# Fitting a minibinder to an arginine-rich face of a DUF4276 family protein

This site on a DUF4276 family protein from Pseudomonadota poses a mixed chemical problem. Several arginines lie beside nonpolar patches and acidic residues, so a binder has to cover greasy surface while accommodating charges of both signs. The starting minibinder has 74 residues and approaches with two strands, nearby loops and a helix.

All structures and binding effects here are computed, and none has been tested experimentally.

Target sequence: MRRVLVVGEDALCCALGERLVSTCLQGWQLAQTPIDTKGVTKLAAALPRYLEQARHVQPVLCIADTDGRCVAELLSQWLPRPDARLVLRLAVREAESWVLADREGFAEALAVPLNKLPQAPDEESDPKRLILTLVRRSKKRLLRQEMVSPDDPSKPGSGYNLHLCAFVHQHWNARHAAQRSPSLARALRRLETLGADHG

Starting binder: MSEIEFLEKAAEKFNKELKKKGLNFIFHVMPLPNKGYVFELLGDTPDDKLFKKIEKEIIKEVKKKLKEFRKKKK

The predicted pose of the binder on its target:
Amino acid sequence: MRRVLVVGEDALCCALGERLVSTCLQGWQLAQTPIDTKGVTKLAAALPRYLEQARHVQPVLCIADTDGRCVAELLSQWLPRPDARLVLRLAVREAESWVLADREGFAEALAVPLNKLPQAPDEESDPKRLILTLVRRSKKRLLRQEMVSPDDPSKPGSGYNLHLCAFVHQHWNARHAAQRSPSLARALRRLETLGADHG
Amino acid sequence: MSEIEFLEKAAEKFNKELKKKGLNFIFHVMPLPNKGYVFELLGDTPDDKLFKKIEKEIIKEVKKKLKEFRKKKK
Repeated sequence: MRRVLVVGEDALCCALGERLVSTCLQGWQLAQTPIDTKGVTKLAAALPRYLEQARHVQPVLCIADTDGRCVAELLSQWLPRPDARLVLRLAVREAESWVLADREGFAEALAVPLNKLPQAPDEESDPKRLILTLVRRSKKRLLRQEMVSPDDPSKPGSGYNLHLCAFVHQHWNARHAAQRSPSLARALRRLETLGADHG
Repeated sequence: MSEIEFLEKAAEKFNKELKKKGLNFIFHVMPLPNKGYVFELLGDTPDDKLFKKIEKEIIKEVKKKLKEFRKKKK
């Protein structure tokens, strides 16, 4: 039974990573509960340790976003000696773009209008703000109350991560999302290559 | 010079060209235990057509260089 370690910069990245494993690496087990590094800076600082684990213990999948920073520059700094067993994927702008890419799943589970969801979420300049705009008007009172700050509708509420991670775990379909997100499709392809090369 | 060292130098040249063209892409070559390689283009772009074009071109060229390197080592 093959194993993989999932590392995310936050809870949402961890949830996405877990779903990507179940989708692309069928029959593999998580080596442990995904590691939430609580920030991209901490994830980057830990990459040498994860590279050693990838080389000697089991493959590692790392998920983070760059908040619009240059991926090529970050990877030059963070991963000067890449390894085939460490898969580091940086969401285009925010991990929320991958969440929004399962348009039908998102609209149904979060009870928001399908026609308000973007056709090309990788092109969204602020996917998190879009999610807040959508769920502020959700048909589900609990989502309106918990996902959006009561003091500022442009800011997340205390339940934002809880409800979004629940959606990712329970409903989000990575294959459907990849039809709308080229960056996600590239991540799936890389993981499927990992499974084929090491299976 | 080893095969992986040759490929890493080739990747360095491609990455200099990508930077010169203002493309926010980085190309990696990573050895596999079975003496194969992973060739991967990474980048932050919603423009999938451009990404796929650059990826195809670089992988084609690096595979050509590898074949030439292997012929010289015979």

Each variant is made from the reference, meaning the best design so far. Residues belong to the binder unless identified as the target's.

## The strands and their flanking loops

Met30Glu/Leu42Tyr gives much lower predicted affinity. On the first strand, Met30 lies against the target's Pro82, Asp83 and Ala84. Glutamate gives up the Asp83 contact and pairs with target Arg190, which loses its salt bridge to Glu40, so the new pairing may merely replace an old one. Tyr42, on the second strand, keeps target Leu75 and adds target Arg89.

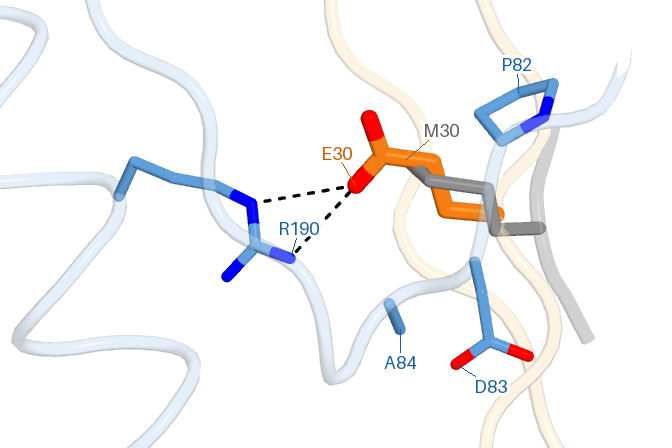
Met30Glu beside target Pro82, Asp83, Ala84 and Arg190, with the old side chain gray, the new one orange and target residues blue. The close-ups each come from a single predicted structure, whose polar contacts are dashed; the discussion ignores those that don't recur across predictions.

With Asn24Asp/Ile26Gln/Asp44Gly/Glu55Gln, predicted affinity is far lower, and the binder cannot be placed reliably. The swaps remove a nonpolar side chain from target Ala72, Leu75 and Ser76 and a charged partner from target Arg189, either of which could matter.

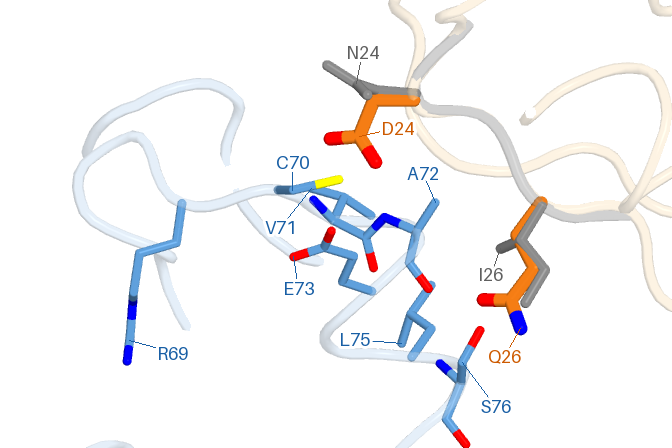
Ile26Gln and Asn24Asp, overlaid on the reference pose, near target Cys70, Ala72, Leu75 and Ser76.

Pro33His/Glu40Tyr/Leu42Gln/Thr45Gln also lowers predicted affinity sharply, leaving no trustworthy arrangement. In the reference, Glu40 forms salt bridges with target Arg89 and Arg190. Tyrosine cannot supply that charge, a plausible cause among the four swaps.

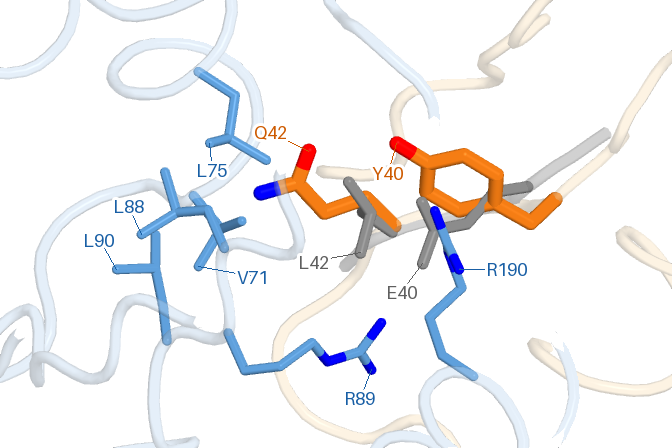
Glu40Tyr and Leu42Gln, superimposed on the reference pose, near target Leu75, Arg89 and Arg190.

For Met30Lys/Leu42Tyr, predicted affinity is much lower. Lysine retains methionine's contacts but brings positive charge close to target Arg190, while Tyr42 still touches target Leu75. Both charges at position 30 have now fared poorly, though always alongside Tyr42, which could itself be responsible.

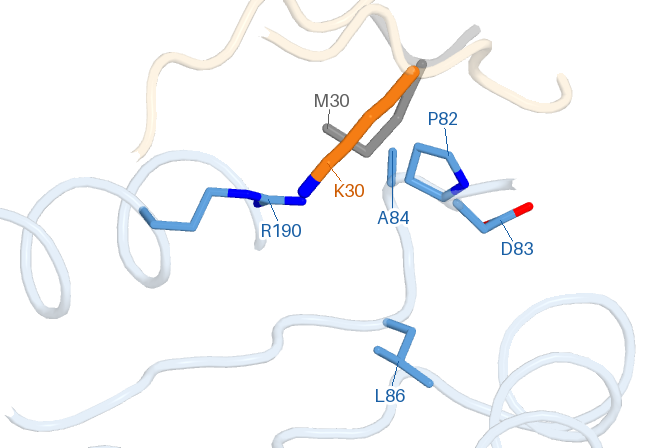
Met30Lys near target Pro82, Asp83, Ala84 and Arg190.

Met30Arg/Leu32Asn/Pro33Tyr/Glu55Gln brings a large drop in predicted affinity, with no dependable binding geometry. Adding a cation and removing the acid that pairs with target Arg189 probably suits this basic surface poorly.

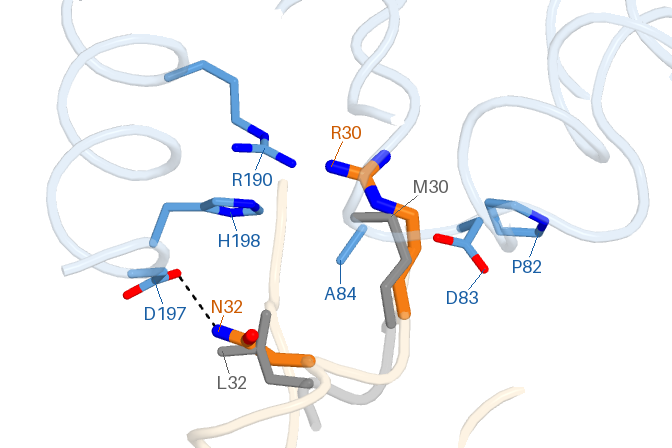
Met30Arg and Leu32Asn with target Pro82, Ala84, Arg190 and Asp197.

## The loop before the first strand, and the second helix

Predicted affinity is higher with Asn24Asp/Asp48Glu. Asn24 simply rests against target Cys70, whereas aspartate also hydrogen-bonds to the backbone of target Val71 and Ala72. These residues begin a helix, where exposed backbone NH groups generally welcome a negative charge.

On the binder's second helix, Glu48 keeps aspartate's contact with target Pro182 and its salt bridge to target Arg186, although Glu55 loses its bridge to target Arg189. The new hydrogen bonds are an attractive explanation, but neither swap is tested alone. Both are carried into the new reference.

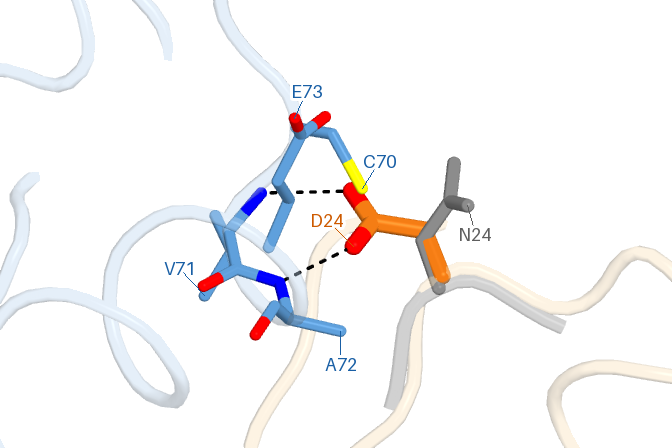
Asn24Asp beside target Cys70, Val71 and Ala72.

## Along the strands

Ile26Tyr/His28Leu/Val29Ile/Met30Val has much lower predicted affinity. Tyr26 and Val30 keep their predecessors' partners, and position 29 remains peripheral. However, Leu28 loses histidine's contact with target Pro82, and Val38 and Glu40 stop packing against target Arg190, suggesting that the strands sit less well.

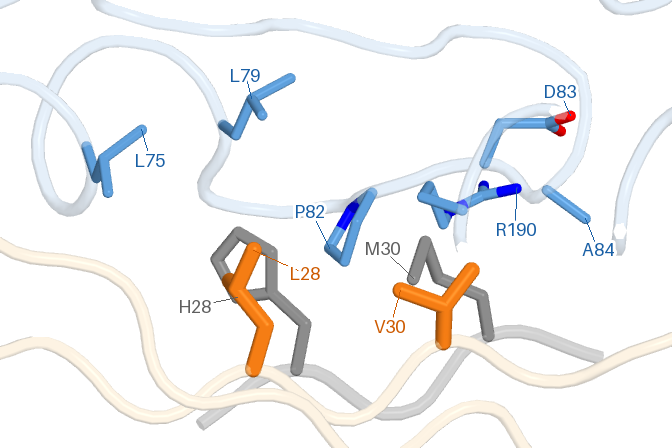
Met30Val and His28Leu near target Leu79, Pro82 and Ala84.

Ile26Tyr/Leu42Gln leaves predicted affinity about unchanged, so it is not carried forward. Tyrosine covers the same patch as isoleucine. Glutamine keeps leucine's contact with target Leu75, reaches target Arg89 and hydrogen-bonds to the backbone of target Leu88. The extra bonding may only repay the cost of stripping water from an amide.

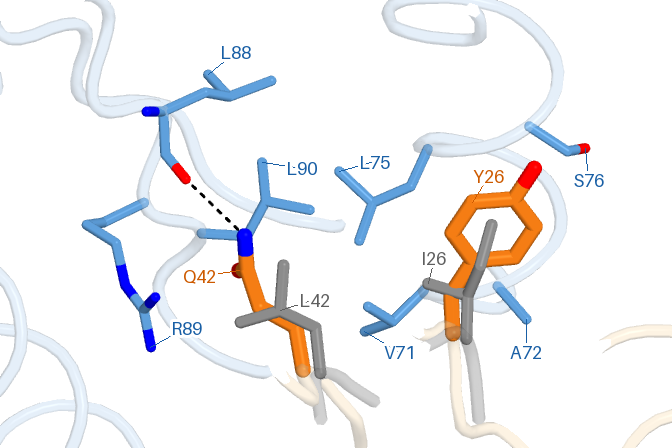
Ile26Tyr and Leu42Gln with target Ala72, Leu75, Leu88 and Arg89.

His28Phe/Gly43Leu lowers predicted affinity greatly. Phenylalanine adds target Leu79 to the existing Pro82 contact, but Leu43 finds no stable partner where glycine grazed target Val71 and Arg186. Neighboring Asp44 also loses its salt bridge to target Arg93, so bulk at 43 may disturb the adjoining loop.

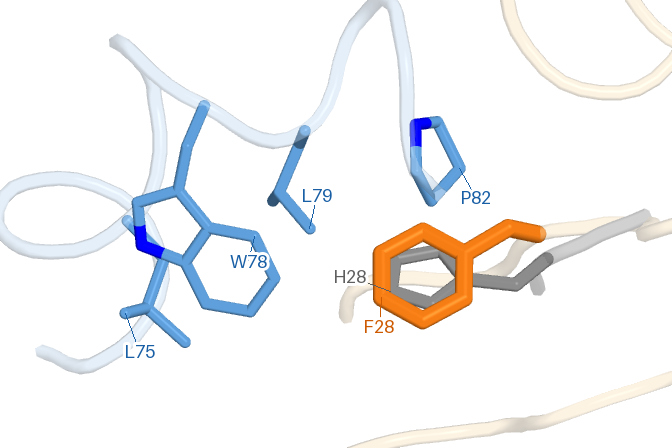
His28Phe near target Leu79 and Pro82.

Gly43Tyr/Glu48Asn likewise comes out much lower in predicted affinity. Both new side chains hydrogen-bond to target Arg186, but Glu48's salt bridge is gone, and Asp44 again parts from target Arg93. Neutral bonds may be a poor substitute for charge, or the backbone may need glycine.

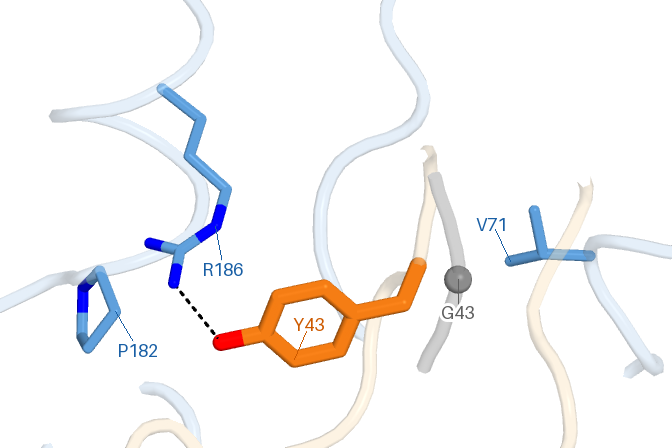
Gly43Tyr with target Val71, Pro182 and Arg186.

## Across the interface, from loops to strands

Asp24Gln/Glu48Arg lowers predicted affinity. Gln24 still touches target Cys70 but loses the backbone hydrogen bonds. Arg48 pairs with target Glu123 in place of target Arg186, a trade that apparently fails to compensate.

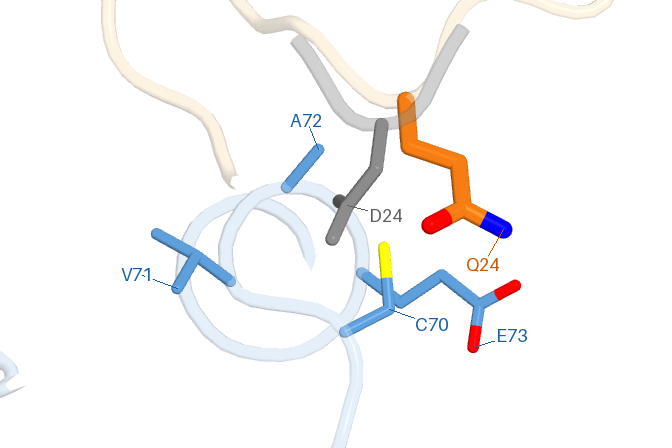
Asp24Gln beside target Cys70, Val71 and Ala72.

Predicted affinity is also lower for Met30Asn/Pro31Ile. The shorter, polar Asn30 holds only target Ala84, letting go of target Pro82 and Asp83, while position 31 stays marginal. Leu32 gains contacts, but these seem not to replace methionine's coverage or proline's backbone constraint.

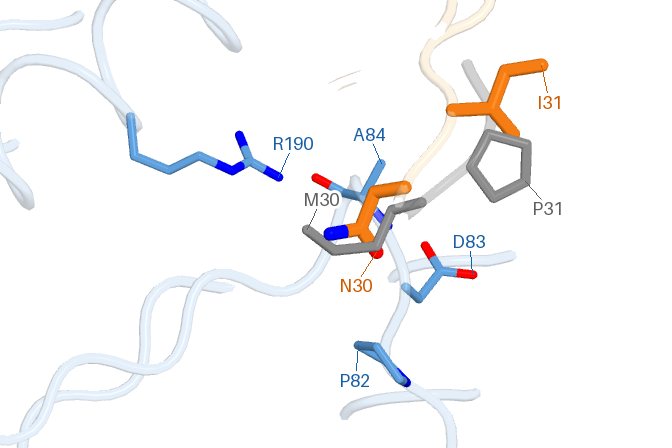
Met30Asn and Pro31Ile near target Pro82, Asp83 and Ala84.

Asp24Asn/Pro33Ser/Leu42Asn/Glu48Asp yields lower predicted affinity. Ser33 gains hydrogen bonds to target Asp197, Asn42 bonds to target Arg89, and Asp48 preserves the bridge to target Arg186. Asn24, however, loses the backbone bonds despite nearly matching aspartate in shape, which hints that charge matters there.

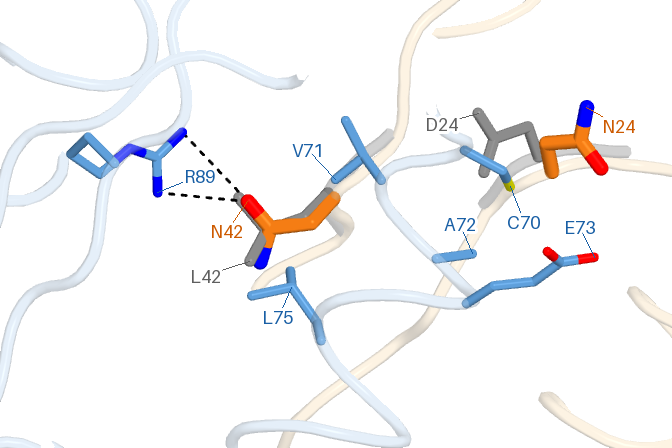
Asp24Asn and Leu42Asn with target Cys70, Ala72, Leu75 and Arg89.

With Asp24Ser/Glu40Asp, predicted affinity falls. Serine only brushes the start of the target helix. Asp40 still pairs with target Arg89 but no longer with target Arg190, presumably because it is a methylene shorter than glutamate.

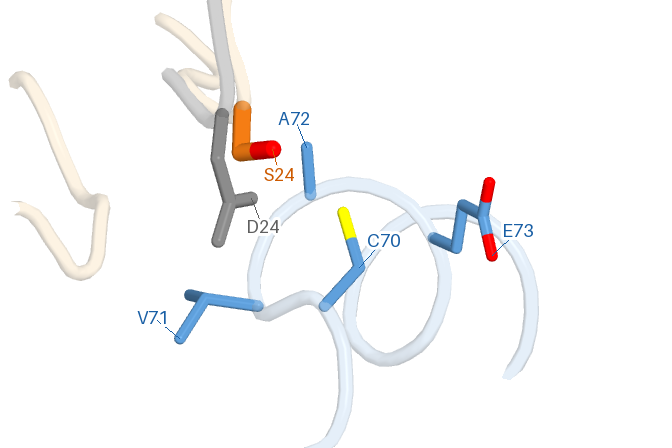
Asp24Ser near target Cys70, Val71 and Ala72.

Asp24Thr/Pro33Val/Glu40Lys/Asp44Leu is far lower in predicted affinity, and its placement is too uncertain to read contacts from. It removes three acids and puts lysine where glutamate paired with target arginines, so electrostatic mismatch is a reasonable guess.

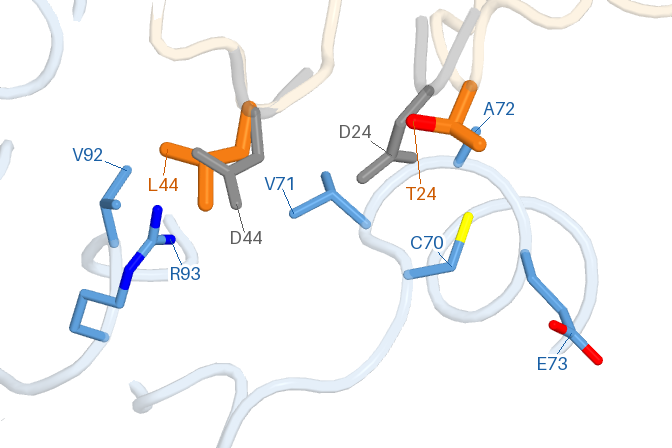
Asp44Leu and Asp24Thr, overlaid on the reference pose, near target Cys70, Val71, Val92 and Arg93.

## The second strand and its surroundings

Glu8Gln/Leu42Pro/Pro46Ala/Phe51Tyr lowers predicted affinity steeply. On the first helix, Gln8 loses glutamate's salt bridge to target Arg81. Pro42 still meets target Leu75, but proline lacks a backbone NH and may distort the strand. Ala46 settles against target Glu123, and Tyr51 stays on target Arg186.

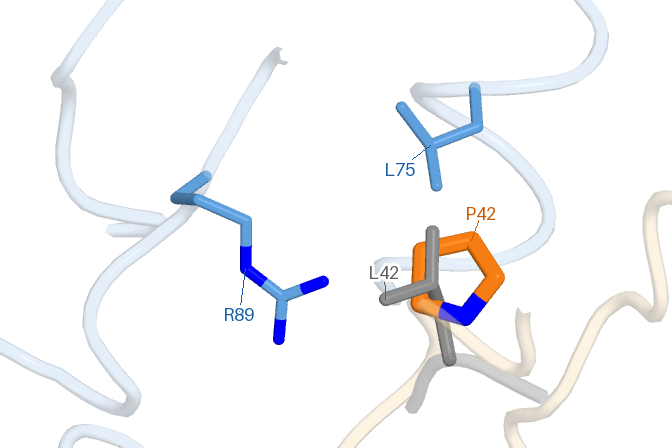
Leu42Pro with target Leu75 and Arg89.

His28Gln/Val38Leu/Leu42Gln/Asp44Phe gives higher predicted affinity. Gln28 and Leu38 keep their positions' contacts with target Pro82 and Arg190, respectively, and Gln42 spans target Leu75 and Arg89. Phe44 surrenders the salt bridge to target Arg93 but lies across target Val92 and Asp122, where a ring may bury more surface.

Elsewhere, the Gly43 backbone hydrogen-bonds to target Arg186 and Glu55 regains target Arg189. No single swap can take the credit, and all four are kept.

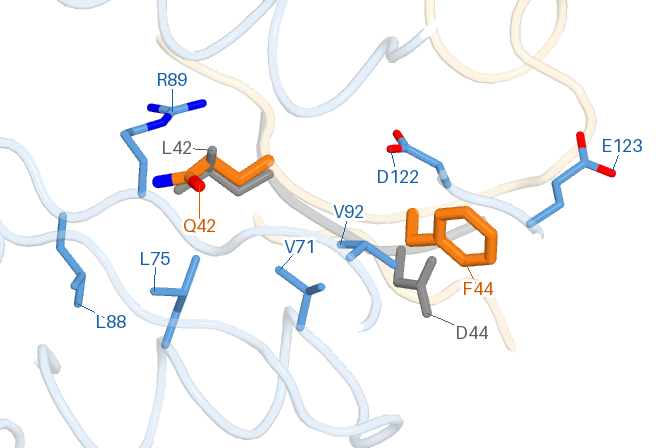
Asp44Phe and Leu42Gln with target Leu75, Arg89, Val92 and Asp122.

## The whole interface

The best design overall carries Asn24Asp/His28Gln/Val38Leu/Leu42Gln/Asp44Phe/Asp48Glu, and its predicted affinity is much higher than the starting binder's.

Final binder: MSEIEFLEKAAEKFNKELKKKGLDFIFQVMPLPNKGYLFELQGFTPDEKLFKKIEKEIIKEVKKKLKEFRKKKK

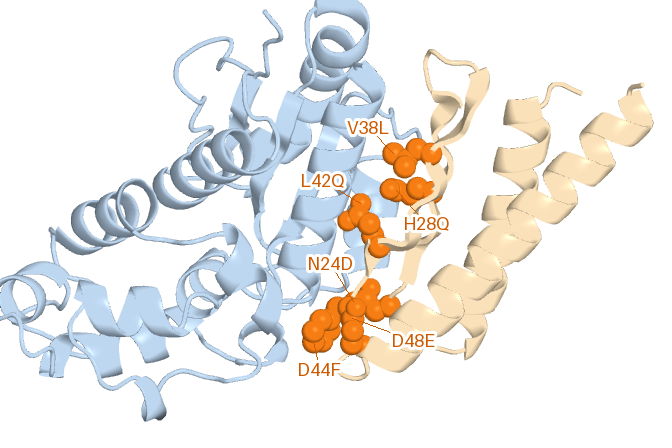
The final complex, with the target pale blue, the binder pale orange and side chains that differ from the start as orange spheres.

The predictions favor well-placed acids: Asp24 at the start of the target helix, Glu40 reaching target Arg89 and Arg190, and Glu48 at target Arg186. Glu8 and Glu55 pair with target Arg81 and Arg189.

Around these charges, the models favor broad packing from Ile26, Met30, Leu38, Phe44 and Phe51, with glutamine accommodated at 28 and 42 and glycine retained at 43. Tyrosine also appears tolerable at 26.

They disfavor cations facing the target's arginines, shorter or charged replacements for Met30, bulk at 43, and proline or tyrosine at 42. Because every variant combines swaps, these preferences remain inferences, and added contacts alone do not guarantee higher predicted affinity.